# Reading an antibody interface with an NlpC/P60 domain

The target is an NlpC/P60 domain-containing protein from Pseudomonadota.

Target sequence: MGWNKFAAAAYARHNARASSHGICATYVRMAIRAGGIELPITHFAKDYGPVLIHAGFRPLKPGETPQTGDIVVIQPRPGGNPAGHIALFDGSTWYSDFRQRDMWGGPGYRQAKPSHVIYRMP

Starting antibody Fv, with heavy and light chains each numbered sequentially: VH: QVQLVQSGAEVKKPGASVKVSCKASGYTFTDHEINWVRQAPGQGLEWMGWINNGTGRTDYAQKVQGRVTMTADTSTSTAYMDLRSLRSDDTAVYYCARYGPDDFIGSLAVWGQGTTVTVSS VL: DIVMTQTPLSLSVTPGQPASISCKSSQSLLDFDGEYALYWYLQKPGQPPQLLIYEASNRASGVPDRFSGSGSGTDFTLKISRVEAEDVGIYYCMQDHDIQSTFGQGTKVEIK

Folding the sequences together gives this model.
Amino acid sequence: MGWNKFAAAAYARHNARASSHGICATYVRMAIRAGGIELPITHFAKDYGPVLIHAGFRPLKPGETPQTGDIVVIQPRPGGNPAGHIALFDGSTWYSDFRQRDMWGGPGYRQAKPSHVIYRMP
Amino acid sequence: QVQLVQSGAEVKKPGASVKVSCKASGYTFTDHEINWVRQAPGQGLEWMGWINNGTGRTDYAQKVQGRVTMTADTSTSTAYMDLRSLRSDDTAVYYCARYGPDDFIGSLAVWGQGTTVTVSS
Amino acid sequence: DIVMTQTPLSLSVTPGQPASISCKSSQSLLDFDGEYALYWYLQKPGQPPQLLIYEASNRASGVPDRFSGSGSGTDFTLKISRVEAEDVGIYYCMQDHDIQSTFGQGTKVEIK
């Protein structure tokens, strides 16, 4: 059964809240499930990289720009909690448990721009 | 040194348009947003919107939605705020602002000097 | 929009005395990173706003330690332990939790 990036993006967009509620990993996992891929649960958003690779996603190559269905995994910023962050791109907007202003989601991450990887299902 | 320098004062009639510029220096312009904030005489600060200088994505306060356009010219590192269909209650000082240097967490710490826009008949 | 409510709107203080400003938001400002997206600014006469406090409780560089921020959830406070003449101006709280930022109404602080 193939990956349906448009179903995943539509789910993410429909279910995202107006603001953060601290459950980004649950929401993105459910959006990916709506796209046809079941991911195991991890304790922290920051740990989803290997999970995504095992499921068949690959990191973006240098020069590639985000597209519908892409997933960003962001490592924790200094001064914040250790969870990190995860979001799904719908072609114009990044979604986690909320509709994000940008890929970073909040002012602390937007300033710090922690280490991150964007993943795509080929 | 991170710096924002704004265009000069403007006097306009009701119904006209104004375009305020904000020239950025001392950093990679496309990595950051510019926020626009105005202040009517004797009034508080009012957020108007932001633009991501790299992507061109914007979001505007509802009070000015439909009348404002924020743009960024990456070749000159300059952000613009174009406000149309001016009314007398648009008389204000208009500020551009961005997040501070790397040592500060996510806050508007760098401000332009302000541009006074007066709308009178 | 998240509504930010400051009290008092005006404060007249004898030099050397403390001052306290309250800021209440219409919803929690806790971000996913565990910090509050709540900021305090001072606007001195004729100047742009300047950052005093970020993430509810952290002083910006160069801000004297007589300024302190506290609070959580929806209730936040800025305190000045001993008001000096240079502290005159209008104080604003601001939230950056939502896609749209909003400011409180401002609190004018004057020396008596």

All structures and outcomes here are computed predictions, not laboratory measurements.

## Around target R101

Q: What happens with heavy W50Y + light D96W?

A: The pair is predicted to weaken binding greatly. Heavy W50 in CDR-H2 rests against target R101, while light D96 in CDR-L3 forms a salt bridge with that arginine and touches target P107. The mutant has no reliable pose. Shrinking one neighbour of the arginine while enlarging another may spoil the fit.

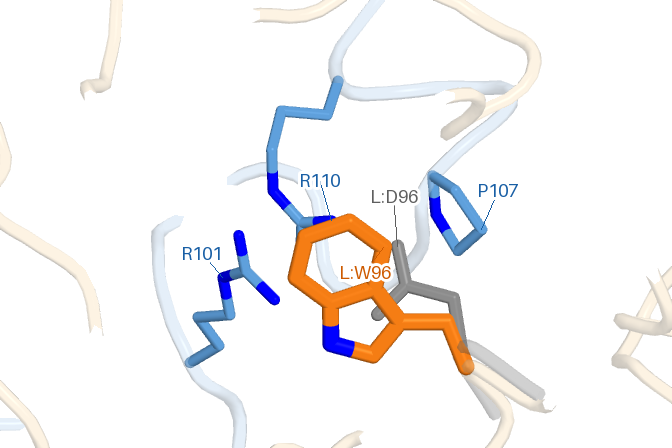
Light D96W is overlaid on the earlier pose near target R101, P107 and R110, with the old side chain gray, the new orange and the target blue. Dashes in these pictures mark polar contacts in a single prediction; only those that persist from model to model count as bonds in the text.

Q: How does heavy E33D + light E35K fare?

A: It is expected to hurt badly, and its placement becomes uncertain. Heavy E33 in CDR-H1 starts with salt bridges to target R101 and R110; light E35 in CDR-L1 grazes target R77 and G79. Aspartate shortens the first side chain, and lysine might repel target R77, but this mutant cannot separate those effects.

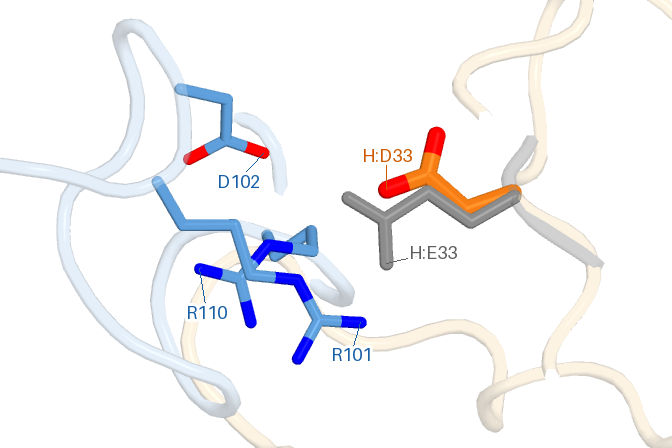
Heavy E33D is overlaid near target R101, D102 and R110.

Q: What about heavy R57K + light E35D, which preserves both charges?

A: Binding is predicted to weaken sharply, with no dependable pose. Heavy R57 in CDR-H2 originally hydrogen-bonds to the backbone of target R101. Lysine lacks arginine's flat, branched tip, and aspartate reaches less far than glutamate, so geometry may matter beyond charge.

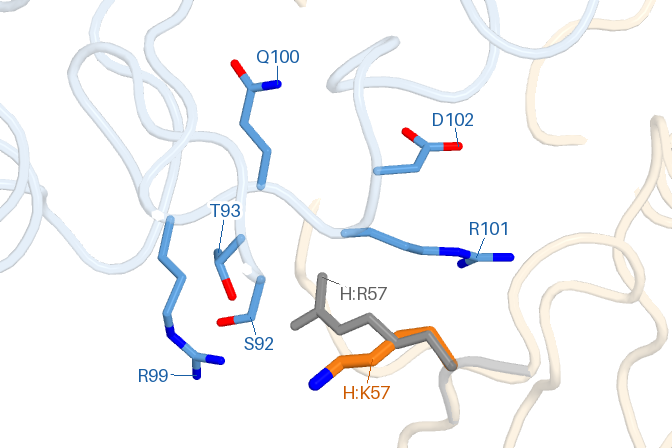
Heavy R57K is overlaid near target S92, T93, R99 and R101.

## Across the light and heavy loops

Q: What follows from light F32M + light I99T?

A: These mutations are predicted to impair binding severely. Light F32 in CDR-L1 nestles among target S20, H85, F98, G105 and Y109, and light I99 in CDR-L3 leans on target R101. A flexible methionine or a smaller, polar threonine could disturb that packing, though there is no trustworthy pose to check.

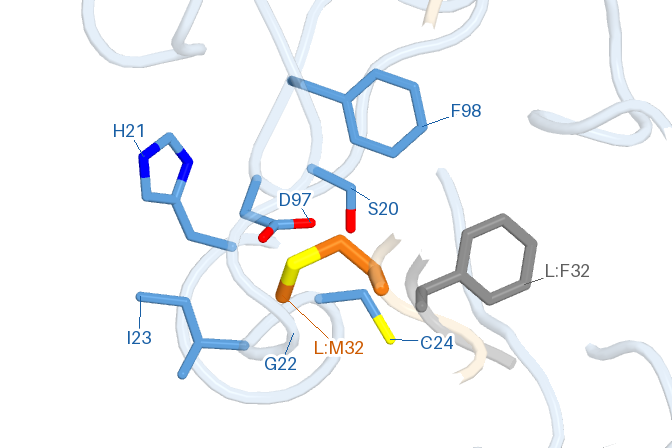
Light F32M is overlaid near target S20, I23 and F98.

Q: Does heavy I105K + light E35D help or hurt?

A: It is expected to hurt. Heavy I105 in CDR-H3 only brushes target Q111, and light E35 is similarly peripheral. The mutant sits differently, with neither new residue holding a steady contact. Losing such faint contacts does not readily explain the result.

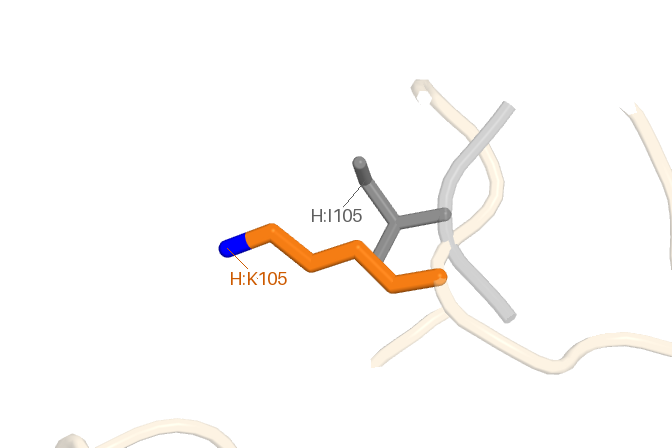
Heavy I105K is shown with the old binder laid onto the new pose.

Q: Where does heavy D31W + heavy R57D lead?

A: The mutant is predicted to weaken binding drastically, so the start remains the best design so far. In it, heavy D31 in CDR-H1 hydrogen-bonds through its backbone to target K113. Tryptophan adds bulk there, and aspartate cannot replace heavy R57 as a hydrogen-bond donor. Either might explain why no convincing pose emerges.

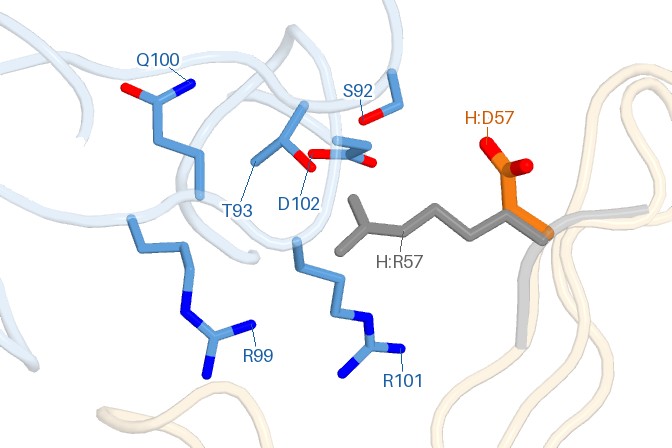
Heavy R57D is overlaid near target S92, R99, R101 and D102.

## Target P107 and the surrounding surface

Q: What does heavy G106S + light E35V do?

A: It is predicted to improve binding and becomes the best design so far, so both mutations carry forward. Heavy G106 in CDR-H3 only skims target P107 and Q111, whereas serine settles against the proline. Light V35 stays in loose contact with target R77, G79 and now G80. Heavy R57 also gains a hydrogen bond to the backbone of target S92. Snugger packing is a plausible reason, although neither mutation is tested alone.

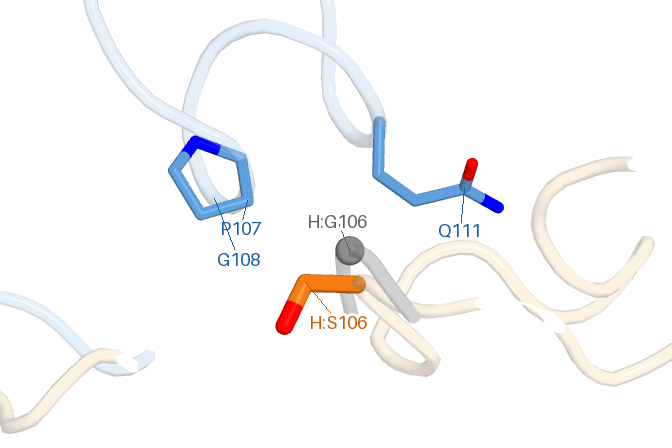
Heavy G106S appears with target P107, G108 and Q111.

Q: And heavy Y99W + light D96T?

A: This pair is expected to hurt greatly, leaving the pose unresolved. Heavy Y99 in CDR-H3 lies against target P107, R110 and Q111 and hydrogen-bonds to that arginine. Tryptophan is larger and lacks the hydroxyl, while threonine changes the shape and charge of light D96. Both original residues touch target P107, so the fit around it may suffer.

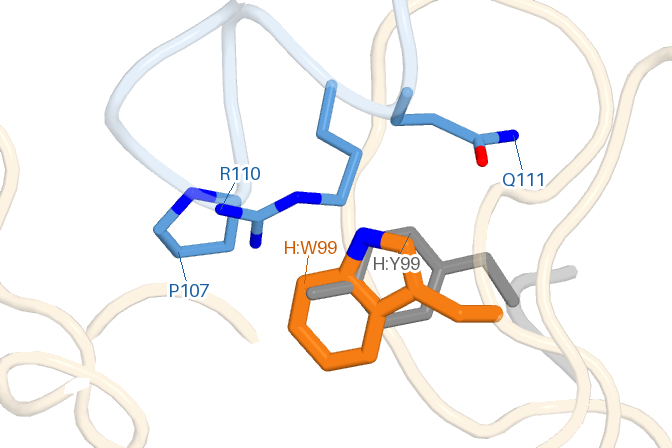
Heavy Y99W is overlaid near target P107, R110 and Q111.

Q: How does the design respond to heavy D31W + light F32T?

A: Binding is predicted to weaken severely, and the mutant cannot be placed reliably. Heavy D31 by now hardly reaches target K113, but light F32 retains its packing and makes backbone hydrogen bonds to target S20 and N81. Polar threonine may suit that largely aromatic patch poorly, or the tryptophan may be responsible.

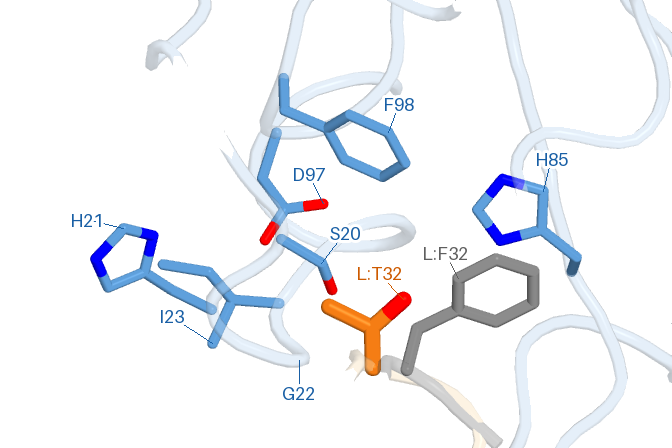
Light F32T is overlaid near target S20, H85 and F98.

Q: What comes of heavy N35G + light S101T?

A: Together they are predicted to impair binding greatly. Both original residues, in CDR-H1 and CDR-L3, lightly touch target R101; neither replacement keeps a steady contact. The pose shifts, and heavy Y99 loses its packing against target P107 and its hydrogen bond to target R110. Heavy R57 trades target S92 for T93 and approaches the positive target R99. One or both mutated residues may therefore help position their neighbours.

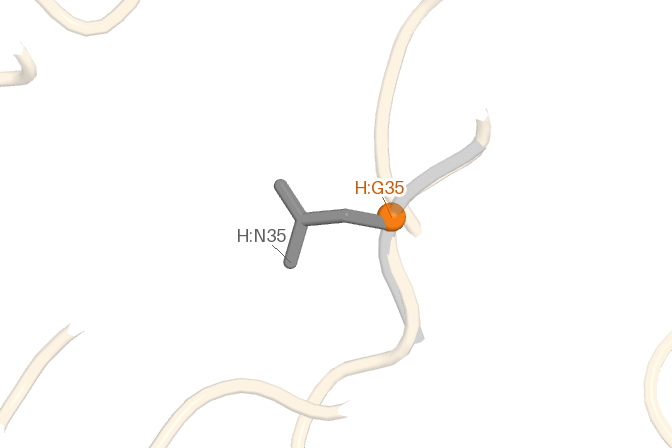
Heavy N35G is shown with the old binder superimposed on the new pose.

## Heavy CDR-H3 beside target Q111

Q: What is the effect of heavy T58S + heavy D103L?

A: The pair is predicted to strengthen binding, and both mutations join the best design so far. Heavy position 58 in CDR-H2 has no steady target contact before or after. Heavy L103, like the aspartate, just grazes target Q111 and A112. Nearby, the heavy I105 backbone gains a hydrogen bond to target Q111, while light Q27 and F32 lose theirs to target S19 and S20. CDR-H3 may settle differently, but the mutated residues' own contacts offer no explanation.

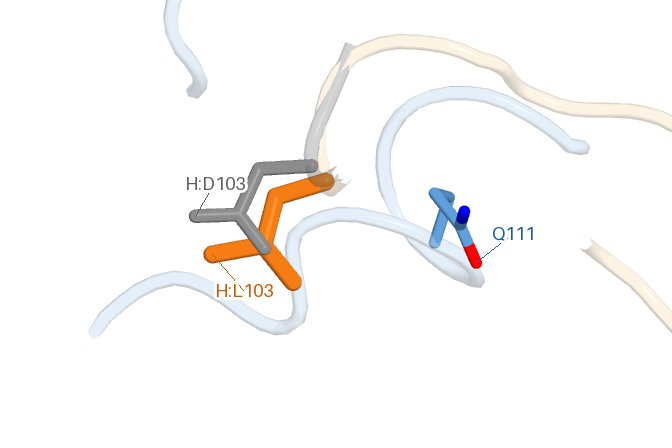
Heavy D103L appears beside target Q111.

Q: How does heavy D102Y + light F32V compare?

A: It is predicted to leave binding about the same and is not kept. Heavy Y102 preserves the aspartate's backbone hydrogen bond to target Q111. Light V32 still fits against target H85, F98, G105 and Y109, though no longer S20, and light positions 32 and 33 each lose a hydrogen bond to target N81. A smaller hydrophobic residue seems tolerable here, unless the tyrosine offsets a cost.

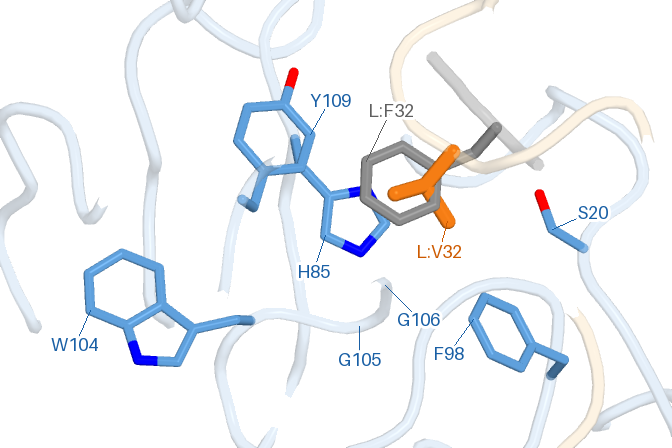
Light F32V appears with target S20, H85, F98, G105 and Y109.

## The arginines at target positions 101 and 77

Q: What about heavy E33D + heavy S107G?

A: This combination is expected to help and becomes the best design so far. Going in, heavy E33 rests against target R110 without its initial salt bridges. Aspartate forms one with target R101, though it remains near the negative target D102. Heavy position 107 in CDR-H3 makes no steady contact either way. Heavy D31 regains its backbone hydrogen bond to target K113, while light D96 loses its salt bridge to target R101, and light I99 and S101 lose hydrogen bonds to it.

Heavy E33D also occurs in the poorly faring mutant with light E35K, which suggests that the lysine or the different background matters there.

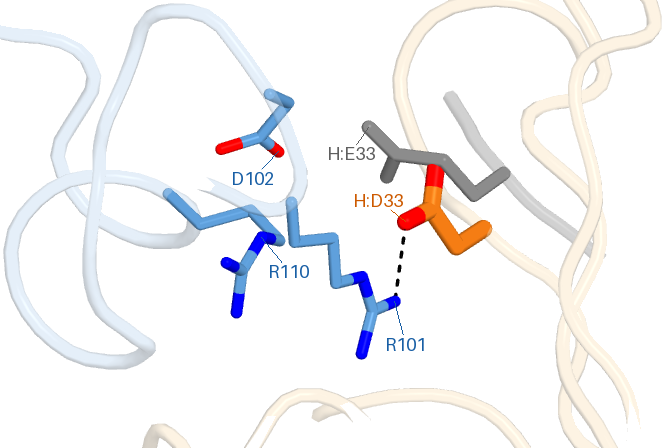
Heavy E33D appears with target R101, D102 and R110.

Q: What happens with heavy W50D + light E55R?

A: The mutant is predicted to impair binding severely, has no credible pose and is dropped. Aspartate removes the broad ring that heavy W50 offers target R101. Light E55 in CDR-L2 forms a salt bridge with target R77, which another arginine would probably repel. Either change could account for the loss.

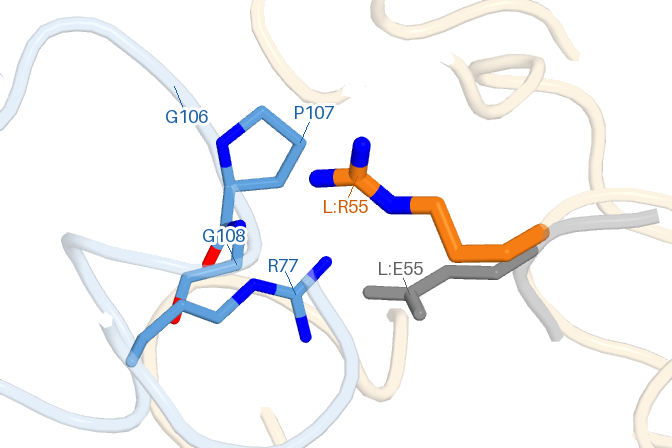
Light E55R is overlaid near target R77, G106, P107 and G108.

## The whole interface

The best design overall carries heavy E33D + T58S + D103L + G106S + S107G and light E35V. Together they are predicted to strengthen binding greatly over the start.

Final sequence: VH: QVQLVQSGAEVKKPGASVKVSCKASGYTFTDHDINWVRQAPGQGLEWMGWINNGTGRSDYAQKVQGRVTMTADTSTSTAYMDLRSLRSDDTAVYYCARYGPDLFISGLAVWGQGTTVTVSS VL: DIVMTQTPLSLSVTPGQPASISCKSSQSLLDFDGVYALYWYLQKPGQPPQLLIYEASNRASGVPDRFSGSGSGTDFTLKISRVEAEDVGIYYCMQDHDIQSTFGQGTKVEIK

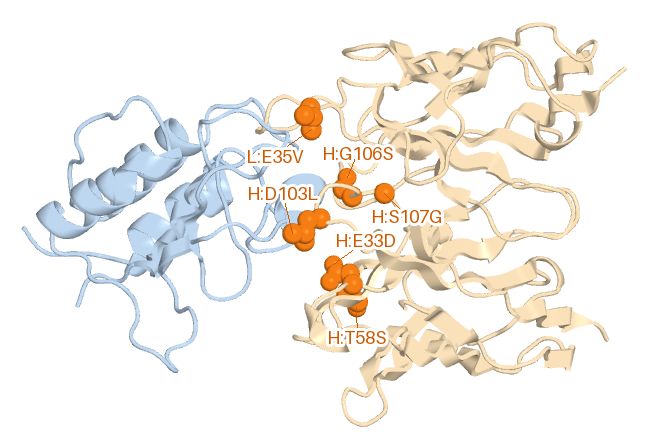
The final complex shows the target in pale blue, the binder in pale orange and side chains that differ from the start as orange spheres.

Because every mutant changes two residues, preferences at single positions remain inferences. Around target R101, the predictions favor an acid at heavy 33, tryptophan at heavy 50, arginine at heavy 57 and hydrophobic isoleucine at light 99. Against the helix beginning at target P107, they favor tyrosine at heavy 99, serine at heavy 106 and aspartate at light 96, with CDR-H3 backbone hydrogen bonds to target Q111. They also favor acids at light 33 and 55 facing target R77, and phenylalanine or perhaps valine at light 32 against the aromatic patch.

The predictions argue against positive charges near target R77, extra bulk at heavy 99 or light 96, and changing heavy N35 and light S101 together merely because their contacts look slight.